# Mutating an antibody Fv against the ribonuclease P protein

The target is the protein component of bacterial ribonuclease P, the enzyme that trims the 5′ leader from precursor tRNA. The site consists mostly of loops, in which basic side chains flank a stretch of exposed backbone.

Target sequence: MLVLSLEADSASSTVLLALPRNCRLLKPGDFRRVFSSGKRSADVYFTVLARNNGLGRARLGLAISKKRCRRAVDRNHLKRLIRESFRESQTLLSGMDIVVLNKRFIPETRNRRYFVSLSKHWRVLIEKCGQSSPF

Starting Fv: VH: QVQLVQSGAEVKKPGASVKVSCKAFGYISLKVYIHWVRQAPGQGLEWVGWINIKNGDTNYAQKFQGRVTMTRDTSISTAYMELSRLRSDDTAVYYCARPIVGRPAFDIWGQGTMVTVSS VL: DIQMTQSPSSVSASVGDRVTIACRASESIDKDLNWYQQRPGKAPQLLIYAASNLHSGVPSRFSGSGSGTDFTLTINSLQPEDFATYYCQQIYDYPLTFGGGTKLEIK

Computed backbone of the complex, before any changes:
């Protein structure tokens, strides 16, 4: 069984770019399928895994580790950035289950660098999963 | 135009396995999901799982995990569902079905394959 | 698992009648609901997807409505060929699940 890390403290955030519930990975089984057979893209900021889901929408799971990012404020910042980037690309990501894992936190990284990183990961994974149409 | 044709009826004993085939005719290569749905006599519909024919990815209902294996042979546009360690309550008509573009709504169904499990 | 409850389990009606079939989800499924018709001895046929969208070739006497947990299929001006069992299906989350069916009998 893969180690699944869901940050429960994120429920207290007051500023959520809320994804509808049907666009979120919430169940351990969904995470497990992405971890076991997903395509991978990684850089210094993130590891991103993606798998075709057989649904008509994209779904996002976050595995933002306290070990790699000690401060809750920084973890919540990353989560917000990831959700915003995902929402902007949601149509292109349709039919994919995606899990974003953080790497070791790098202080003083500008938001633009995270967005560029995530945009590149989305493009790579769309290509790697491209044999699997949204439906 | 697009048609799903399944293999013939099967009679099996408890503990055996069955492998049902589903051949696609007129299938566009980019529409690659095949779902399996079963219906016990006089009962409702139950989703078993899907296979992506292009890459072989599968998703099974937890109830069947460990007993069902879905495979495909892309050279003949055929999907397969194998169910092992059969029990009498596996007696059902097994359908393959194709979803419409963009969601798992099944617009094309095979004719069904009756699988009877009896001692 | 998301449970789908259909009511009534059976209904008898005359040609020309209006029939309404209900489907309730155990949790909100947005509009991720399909309706199927199954005639005796035949595979199911798609009637409606996304709660209210009529599938190609389906007569306009069929309509669907609802969102969240409560959904309906309506058949206006019932025809003899509408004798069948009707199933709803949620596609919000896996496993995909069907309602128990509603058998429509024509008098």
């Amino acid at each position: 069984m893969l180690v699944l890390s869901l940050e429960a403290d994120s429920a207290s955030s007051t500023v959520l770019l809320a994804l509808p519930r049907n666009c979120r990975l919430l169940k351990p089984g969904d995470f497990r399928r992405v971890f076991s057979s997903g395509k991978r893209s990684a850089d210094v900021y993130f590891t991103v895994l993606a798998r075709n889901n057989g649904l008509g929408r994209a779904r996002l799971g976050l595995a933002i580790s306290k070990k790699r990012c000690r401060r809750a404020v920084d973890r919540n910042h990353l989560k917000r950035l990831i959700r915003e980037s995902f929402r902007e690309s949601q149509t292109l990501l349709s039919g994919m289950d995606i899990v974003v894992l953080n790497k070791r936190f790098i202080p003083e990284t500008r938001n633009r660098r995270y967005f560029v990183s995530l945009s590149k990961h989305w493009r790579v994974l769309i290509e790697k999963c491209g044999q699997s149409s949204p439906f | 135009q697009v048609q799903l044709v399944q293999s013939g009826a099967e009679v099996k004993k408890p503990g055996a396995s069955v492998k049902v085939s589903c051949k696609a005719f007129g299938y566009i290569s980019l529409k690659v999901y095949i779902h399996w749905v079963r219906q016990a006599p006089g009962q409702g519909l139950e989703w078993v799982g899907w296979i992506n024919i292009k890459n072989g990815d599968t998703n099974y209902a937890q109830k069947f995990q460990g007993r069902v294996t879905m495979t495909r042979d892309t050279s003949i546009s055929t999907a397969y569902m194998e169910l092992s360690r059969l029990r009498s309550d596996d007696t059902a008509v097994y359908y393959c079905a194709r979803p419409i573009v963009g969601r798992p709504a099944f617009d094309i169904w095979g004719q069904g394959t009756m699988v009877t499990v009896s001692s | 698992d998301i449970q789908m409850t259909q009511s009534p389990s059976s209904v008898s009606a005359s040609v020309g009648d209006r029939v309404t079939i209900a489907c309730r989800a155990s949790e909100s499924i947005d509009k991720d609901l399909n309706w199927y018709q199954q005639r005796p001895g035949k595979a199911p046929q798609l009637l409606i997807y996304a709660a209210s969208n009529l599938h190609s070739g389906v007569p306009s006497r069929f309509s669907g409505s609802g969102s969240g947990t409560d959904f309906t299929l309506t058949i206006n001006s019932l025809q003899p060929e509408d004798f069948a069992t009707y199933y709803c299906q949620q596609i919000y989350d896996y496993p995909l699940t069907f309602g128990g069916g509603t058998k429509l009998e024509i008098k």

Numbering is sequential along each chain, not by an antibody scheme. Initially, VH Y33, W50, G102 and P104 and VL Y94 surround the target's N53–G56 loop, while VL E27, D32 and D93 form salt bridges with the basic residues nearby. All structures and effects described here come from computational models, and none has been measured in an experiment.

## 1. VH G to W at position 102

Predicted affinity is far lower with G to W at position 102 of VH. The parent's glycine, in CDR-H3, makes a backbone-to-backbone hydrogen bond with target G56. The mutant cannot be placed reliably on the target, perhaps because the rigid indole does not fit beside this loop.

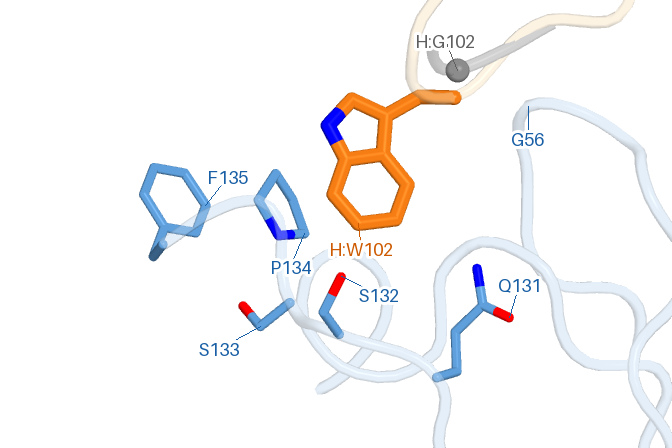
VH G to W at position 102, with the old residue in gray, the new in orange, and target G56 and Q131–F135 in blue. Each close-up shows one of several predicted models, with close polar atoms joined by dashes; the discussion ignores those that don't recur across predictions.

## 2. VL D to K at position 93

D to K at position 93 of VL is predicted to destabilize the complex severely. The CDR-L3 aspartate forms salt bridges with target K27 and R59, despite lying near the acidic target D30. Lysine leaves the binding mode uncertain, plausibly because it turns those attractions into repulsion.

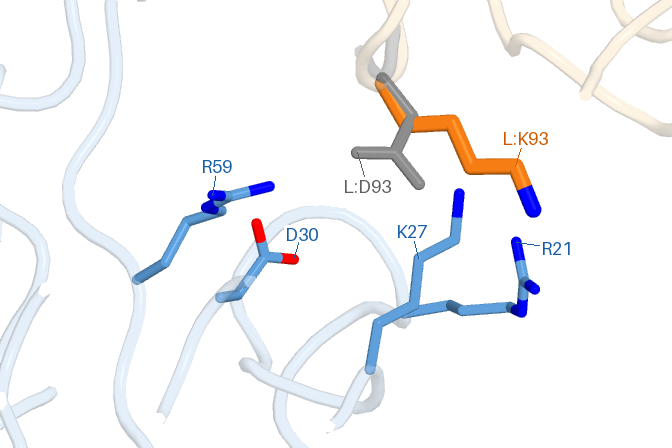
VL D to K at position 93, laid onto the parent's pose beside target R21, K27, D30 and R59.

## 3. VH R to W at position 103

Computed binding goes down sharply with R to W at position 103 of VH. This CDR-H3 arginine has no consistent partner on the target, yet the mutant yields no dependable pose. Direct contacts do not explain the loss.

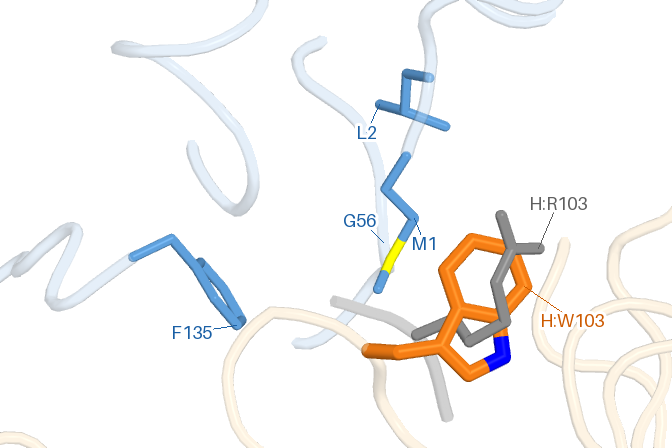
VH R to W at position 103, with target M1, L2, G56 and F135.

## 4. VH N to D at position 59

N to D at position 59 of VH leaves predicted affinity about the same. Both residues rest against target R33, and aspartate adds a salt bridge to it. The cost of desolvating the charges may cancel that gain. The starting Fv remains the parent.

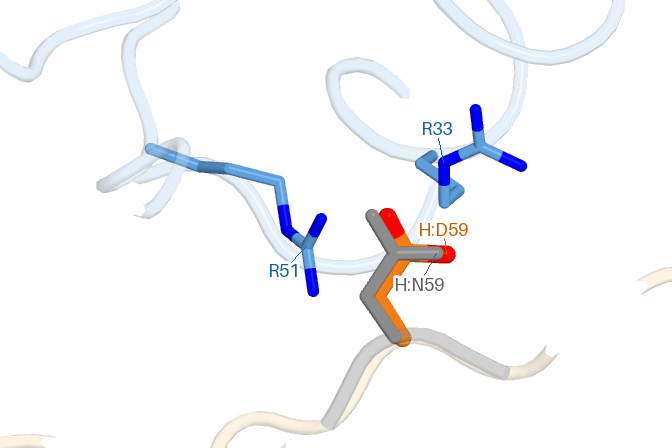
VH N to D at position 59, with target R33 and R51.

## 5. VL D to L at position 93

The design with D to L at position 93 of VL greatly underperforms in silico. Leucine cannot replace the salt bridges to target K27 and R59, and no reliable pose emerges. Since neutral and positive replacements both do badly, the carboxylate itself appears to matter.

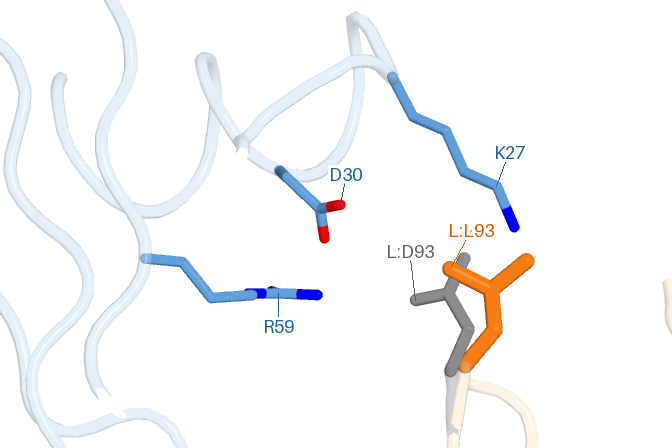
VL D to L at position 93, laid onto the parent's pose beside target K27, D30 and R59.

## 6. VH Y to L at position 33

Y to L at position 33 of VH is expected to reduce affinity. The CDR-H1 tyrosine lies against target G54, which leucine hardly reaches. Glycine leaves its backbone exposed, and a flat ring probably covers that surface better than a shorter, branched chain.

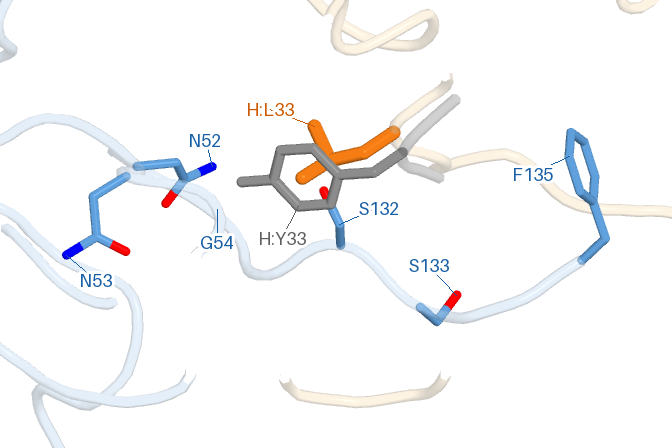
VH Y to L at position 33, with target N52–G54, S132, S133 and F135.

## 7. VH G to M at position 102

Computed binding holds steady with G to M at position 102 of VH, and the parent is kept. The backbone hydrogen bond to target G56 survives. Glycine thus seems dispensable, and flexible methionine may find room where tryptophan cannot.

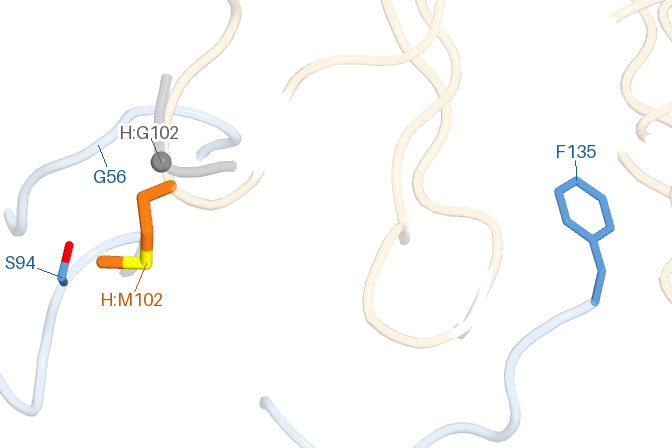
VH G to M at position 102, with target G56, S94 and F135.

## 8. VL D to Y at position 30

Predicted affinity is higher with D to Y at position 30 of VL. The CDR-L1 aspartate only grazes target N22, whereas tyrosine packs against it, and VL Y92 gains packing with target R57. This added surface appears to outweigh the loss of the VL E27 salt bridge to target R21, the VH G102 hydrogen bond to target G56, and the VH W50 contact with target N53. This design becomes the parent.

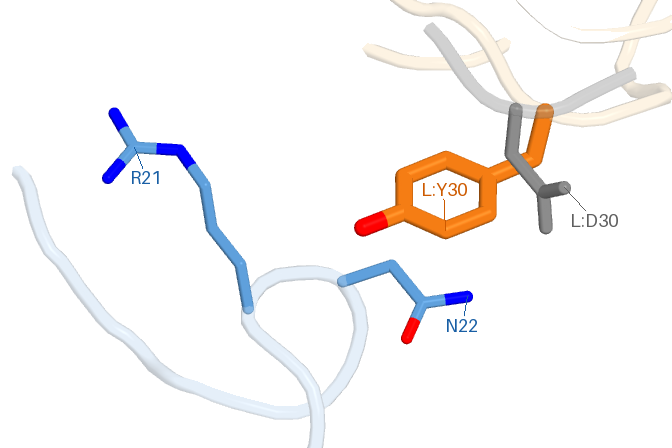
VL D to Y at position 30, with target R21 and N22.

## 9. VH D to Y at position 57

D to Y at position 57 of VH is expected to reduce affinity greatly. In the parent, this CDR-H2 aspartate forms a salt bridge with target R51, while the mutant has no well-defined pose. Lost charge, added bulk or both could be responsible.

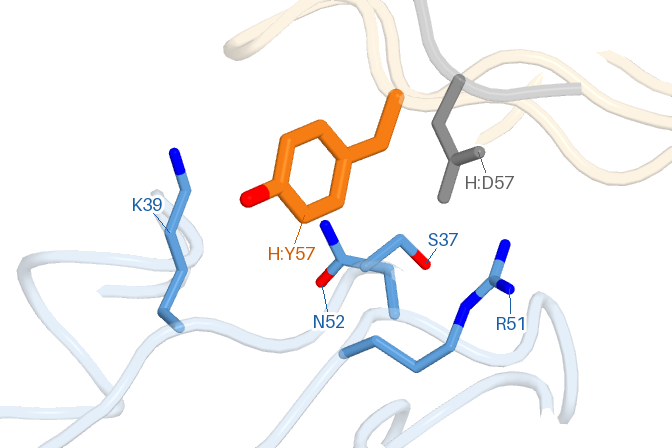
VH D to Y at position 57, with target S37, K39, R51 and N52.

## 10. VH N to Y at position 52

N to Y at position 52 of VH is predicted to stabilize the complex. The asparagine scarcely meets target N52. Tyrosine packs against target N52 and G130 and hydrogen-bonds to the latter's backbone, suggesting that its reach helps by spanning separate target segments.

The pose also shifts. VH W50 gains packing with target N52 and N53, and VH N55 hydrogen-bonds to target N52, while VH A24, I53 and S77 lose contact with target F135. The mutation is carried forward.

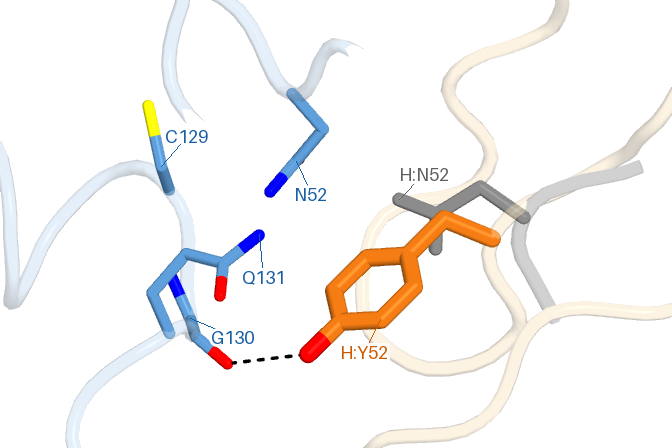
VH N to Y at position 52, with target N52 and C129–Q131.

## 11. VL Y to W at position 94

With Y to W at position 94 of VL, predicted affinity is lower. Tryptophan keeps the hydrogen bond to the target N53 backbone and the packing with target N53 and L55, and also reaches target G54. However, its own backbone no longer bonds to target K27, so the larger ring may displace CDR-L3.

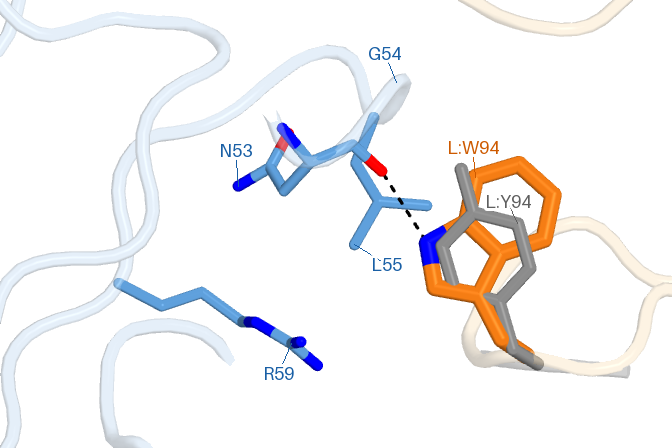
VL Y to W at position 94, with target N53–L55 and R59.

## 12. VH P to L at position 99

The design with P to L at position 99 of VH outperforms the parent in silico. Proline makes no lasting target contact, but leucine reaches target L55, a hydrophobic partner in a largely polar site.

Elsewhere, VH I28 gains packing with target F135, and VH L30 and K31 hydrogen-bond to the backbones of target P134 and Q131, respectively. Hydrogen bonds from VH Y33 to target G54 and from VH N55 to target N52 disappear, as does the VH P104 contact with target L55. The benefit may reflect both the leucine pairing and closer engagement of the target's C-terminal tail. This design is the new parent.

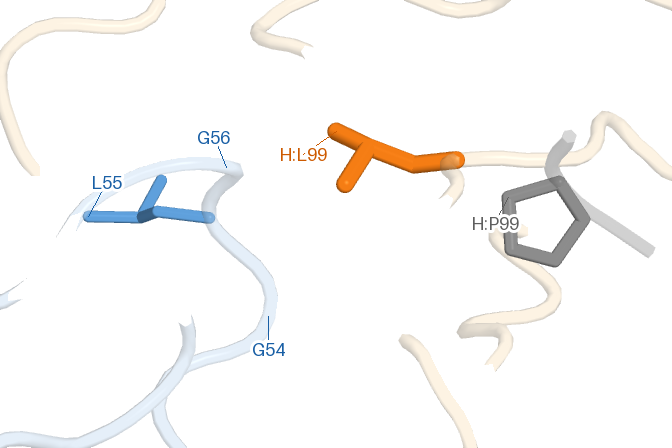
VH P to L at position 99, with target G54–G56.

## 13. VL Y to E at position 92

Computed binding goes down with Y to E at position 92 of VL. Glutamate retains the packing with target N22 and the backbone hydrogen bond to target R57, and adds a salt bridge to that arginine. These contacts do not account for the decline, though crowding negative charge near VL D32 and D93 might.

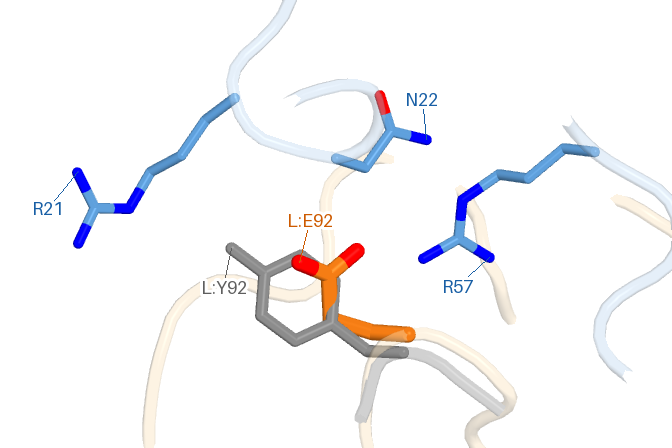
VL Y to E at position 92, with target R21, N22 and R57.

## 14. VL Y to H at position 30

Y to H at position 30 of VL has little effect on predicted affinity and is not adopted. Histidine still lies against target N22 but loses target P20. VH W50 gains a hydrogen bond to the target N53 backbone, and VH N55 loses one to target C129. A smaller ring over target N22 seems sufficient.

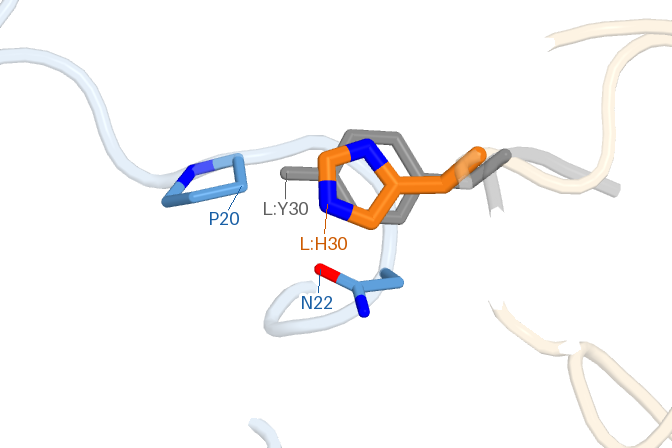
VL Y to H at position 30, with target P20 and N22.

## 15. VH Y to F at position 52

In silico, Y to F at position 52 of VH roughly matches the parent, so tyrosine stays. Phenylalanine preserves the packing with target N52, G130 and Q131 but gives up the hydrogen bonds to the last two, and VH K31 leaves target S133. The ring, more than the hydroxyl, appears to supply the benefit here.

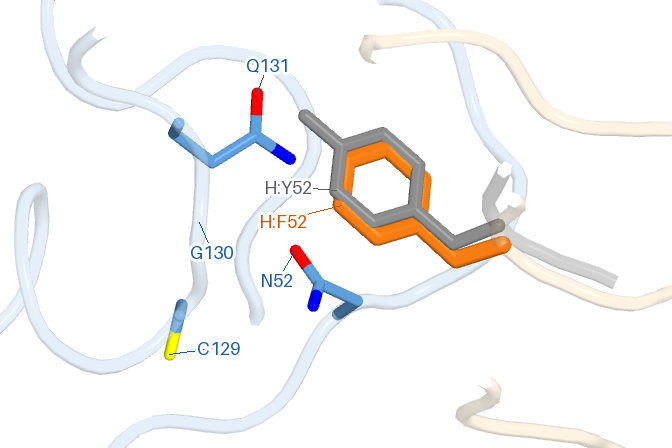
VH Y to F at position 52, with target N52 and C129–Q131.

## 16. VH N to W at position 59

Predicted affinity is essentially unchanged by N to W at position 59 of VH, and asparagine is retained. Tryptophan turns glancing contacts with target R33 and R51 into packing, while VL Y94 loses its hydrogen bond to the target G54 backbone. Together with design 4, this suggests a tolerant position.

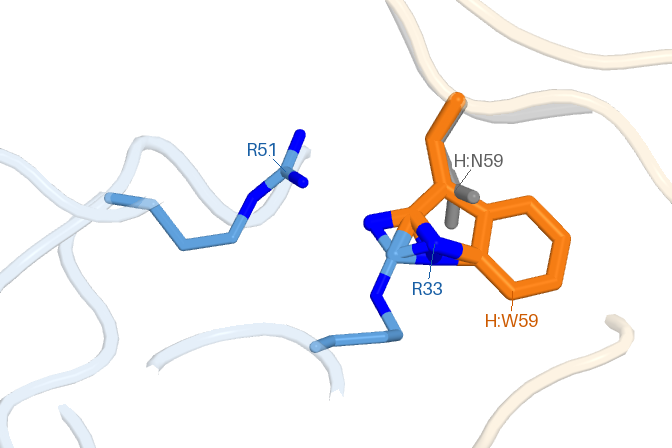
VH N to W at position 59, with target R33 and R51.

## 17. VH W to Q at position 50

W to Q at position 50 of VH is predicted to destabilize the complex strongly. Tryptophan covers target N52–G54, whereas glutamine only brushes target N53 and G54. VH L30, K31 and Y33 also lose contacts with the target's tail. A new VH N55 hydrogen bond to target N52 and VL Y94 packing with target R33 do not compensate, suggesting that the broad indole anchors the interface.

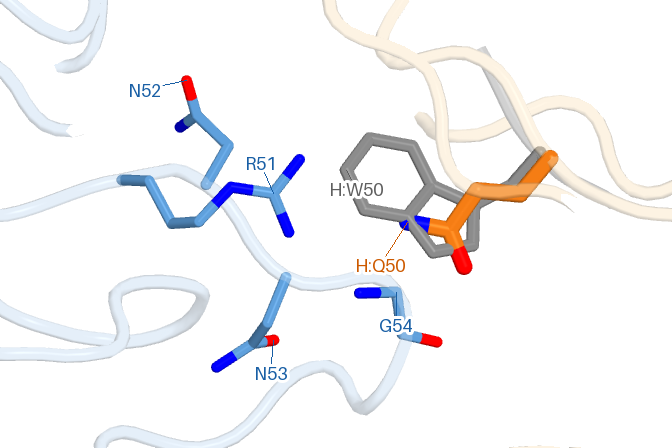
VH W to Q at position 50, with target R51–G54.

## The final design and what the target favors

The best overall is design 12, which combines VL D to Y at position 30, VH N to Y at position 52 and VH P to L at position 99. Its predicted affinity is far higher than that of the starting Fv, and its interface is modelled with confidence.

Final Fv: VH: QVQLVQSGAEVKKPGASVKVSCKAFGYISLKVYIHWVRQAPGQGLEWVGWIYIKNGDTNYAQKFQGRVTMTRDTSISTAYMELSRLRSDDTAVYYCARLIVGRPAFDIWGQGTMVTVSS VL: DIQMTQSPSSVSASVGDRVTIACRASESIYKDLNWYQQRPGKAPQLLIYAASNLHSGVPSRFSGSGSGTDFTLTINSLQPEDFATYYCQQIYDYPLTFGGGTKLEIK

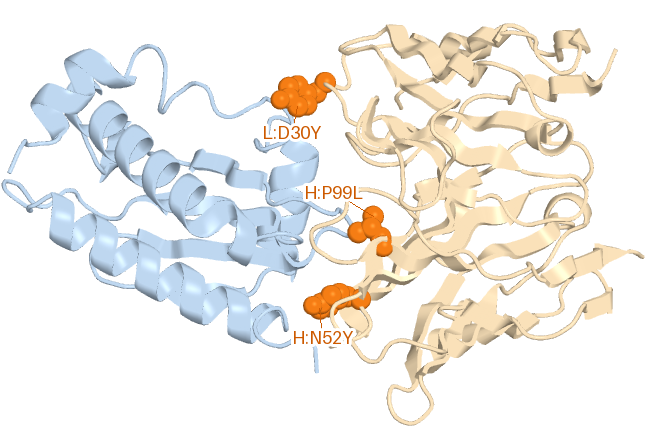
The final complex, with the target in pale blue, the Fv in pale orange and the mutated side chains as orange spheres.

The predictions favor a binder that surrounds the target's N52–G56 segment with aromatic and hydrophobic side chains: W at VH 50, Y at VH 33 and VL 94, Y or F at VH 52, and L at VH 99. Around target N22, they favor rings, with Y or H at VL 30 and Y at VL 92. Aspartate is preferred at VL 93, facing target K27 and R59, and at VH 57, which hydrogen-bonds to target N52 in the final model.

Each predicted gain comes from enlarging a residue that made little or no contact, although this brings nothing at VH 59. Added salt bridges do not help at VH 59 or VL 92. The models argue against removing the key aspartates, replacing the central aromatics with smaller non-aromatic residues, and placing tryptophan at VH 102, VH 103 or VL 94.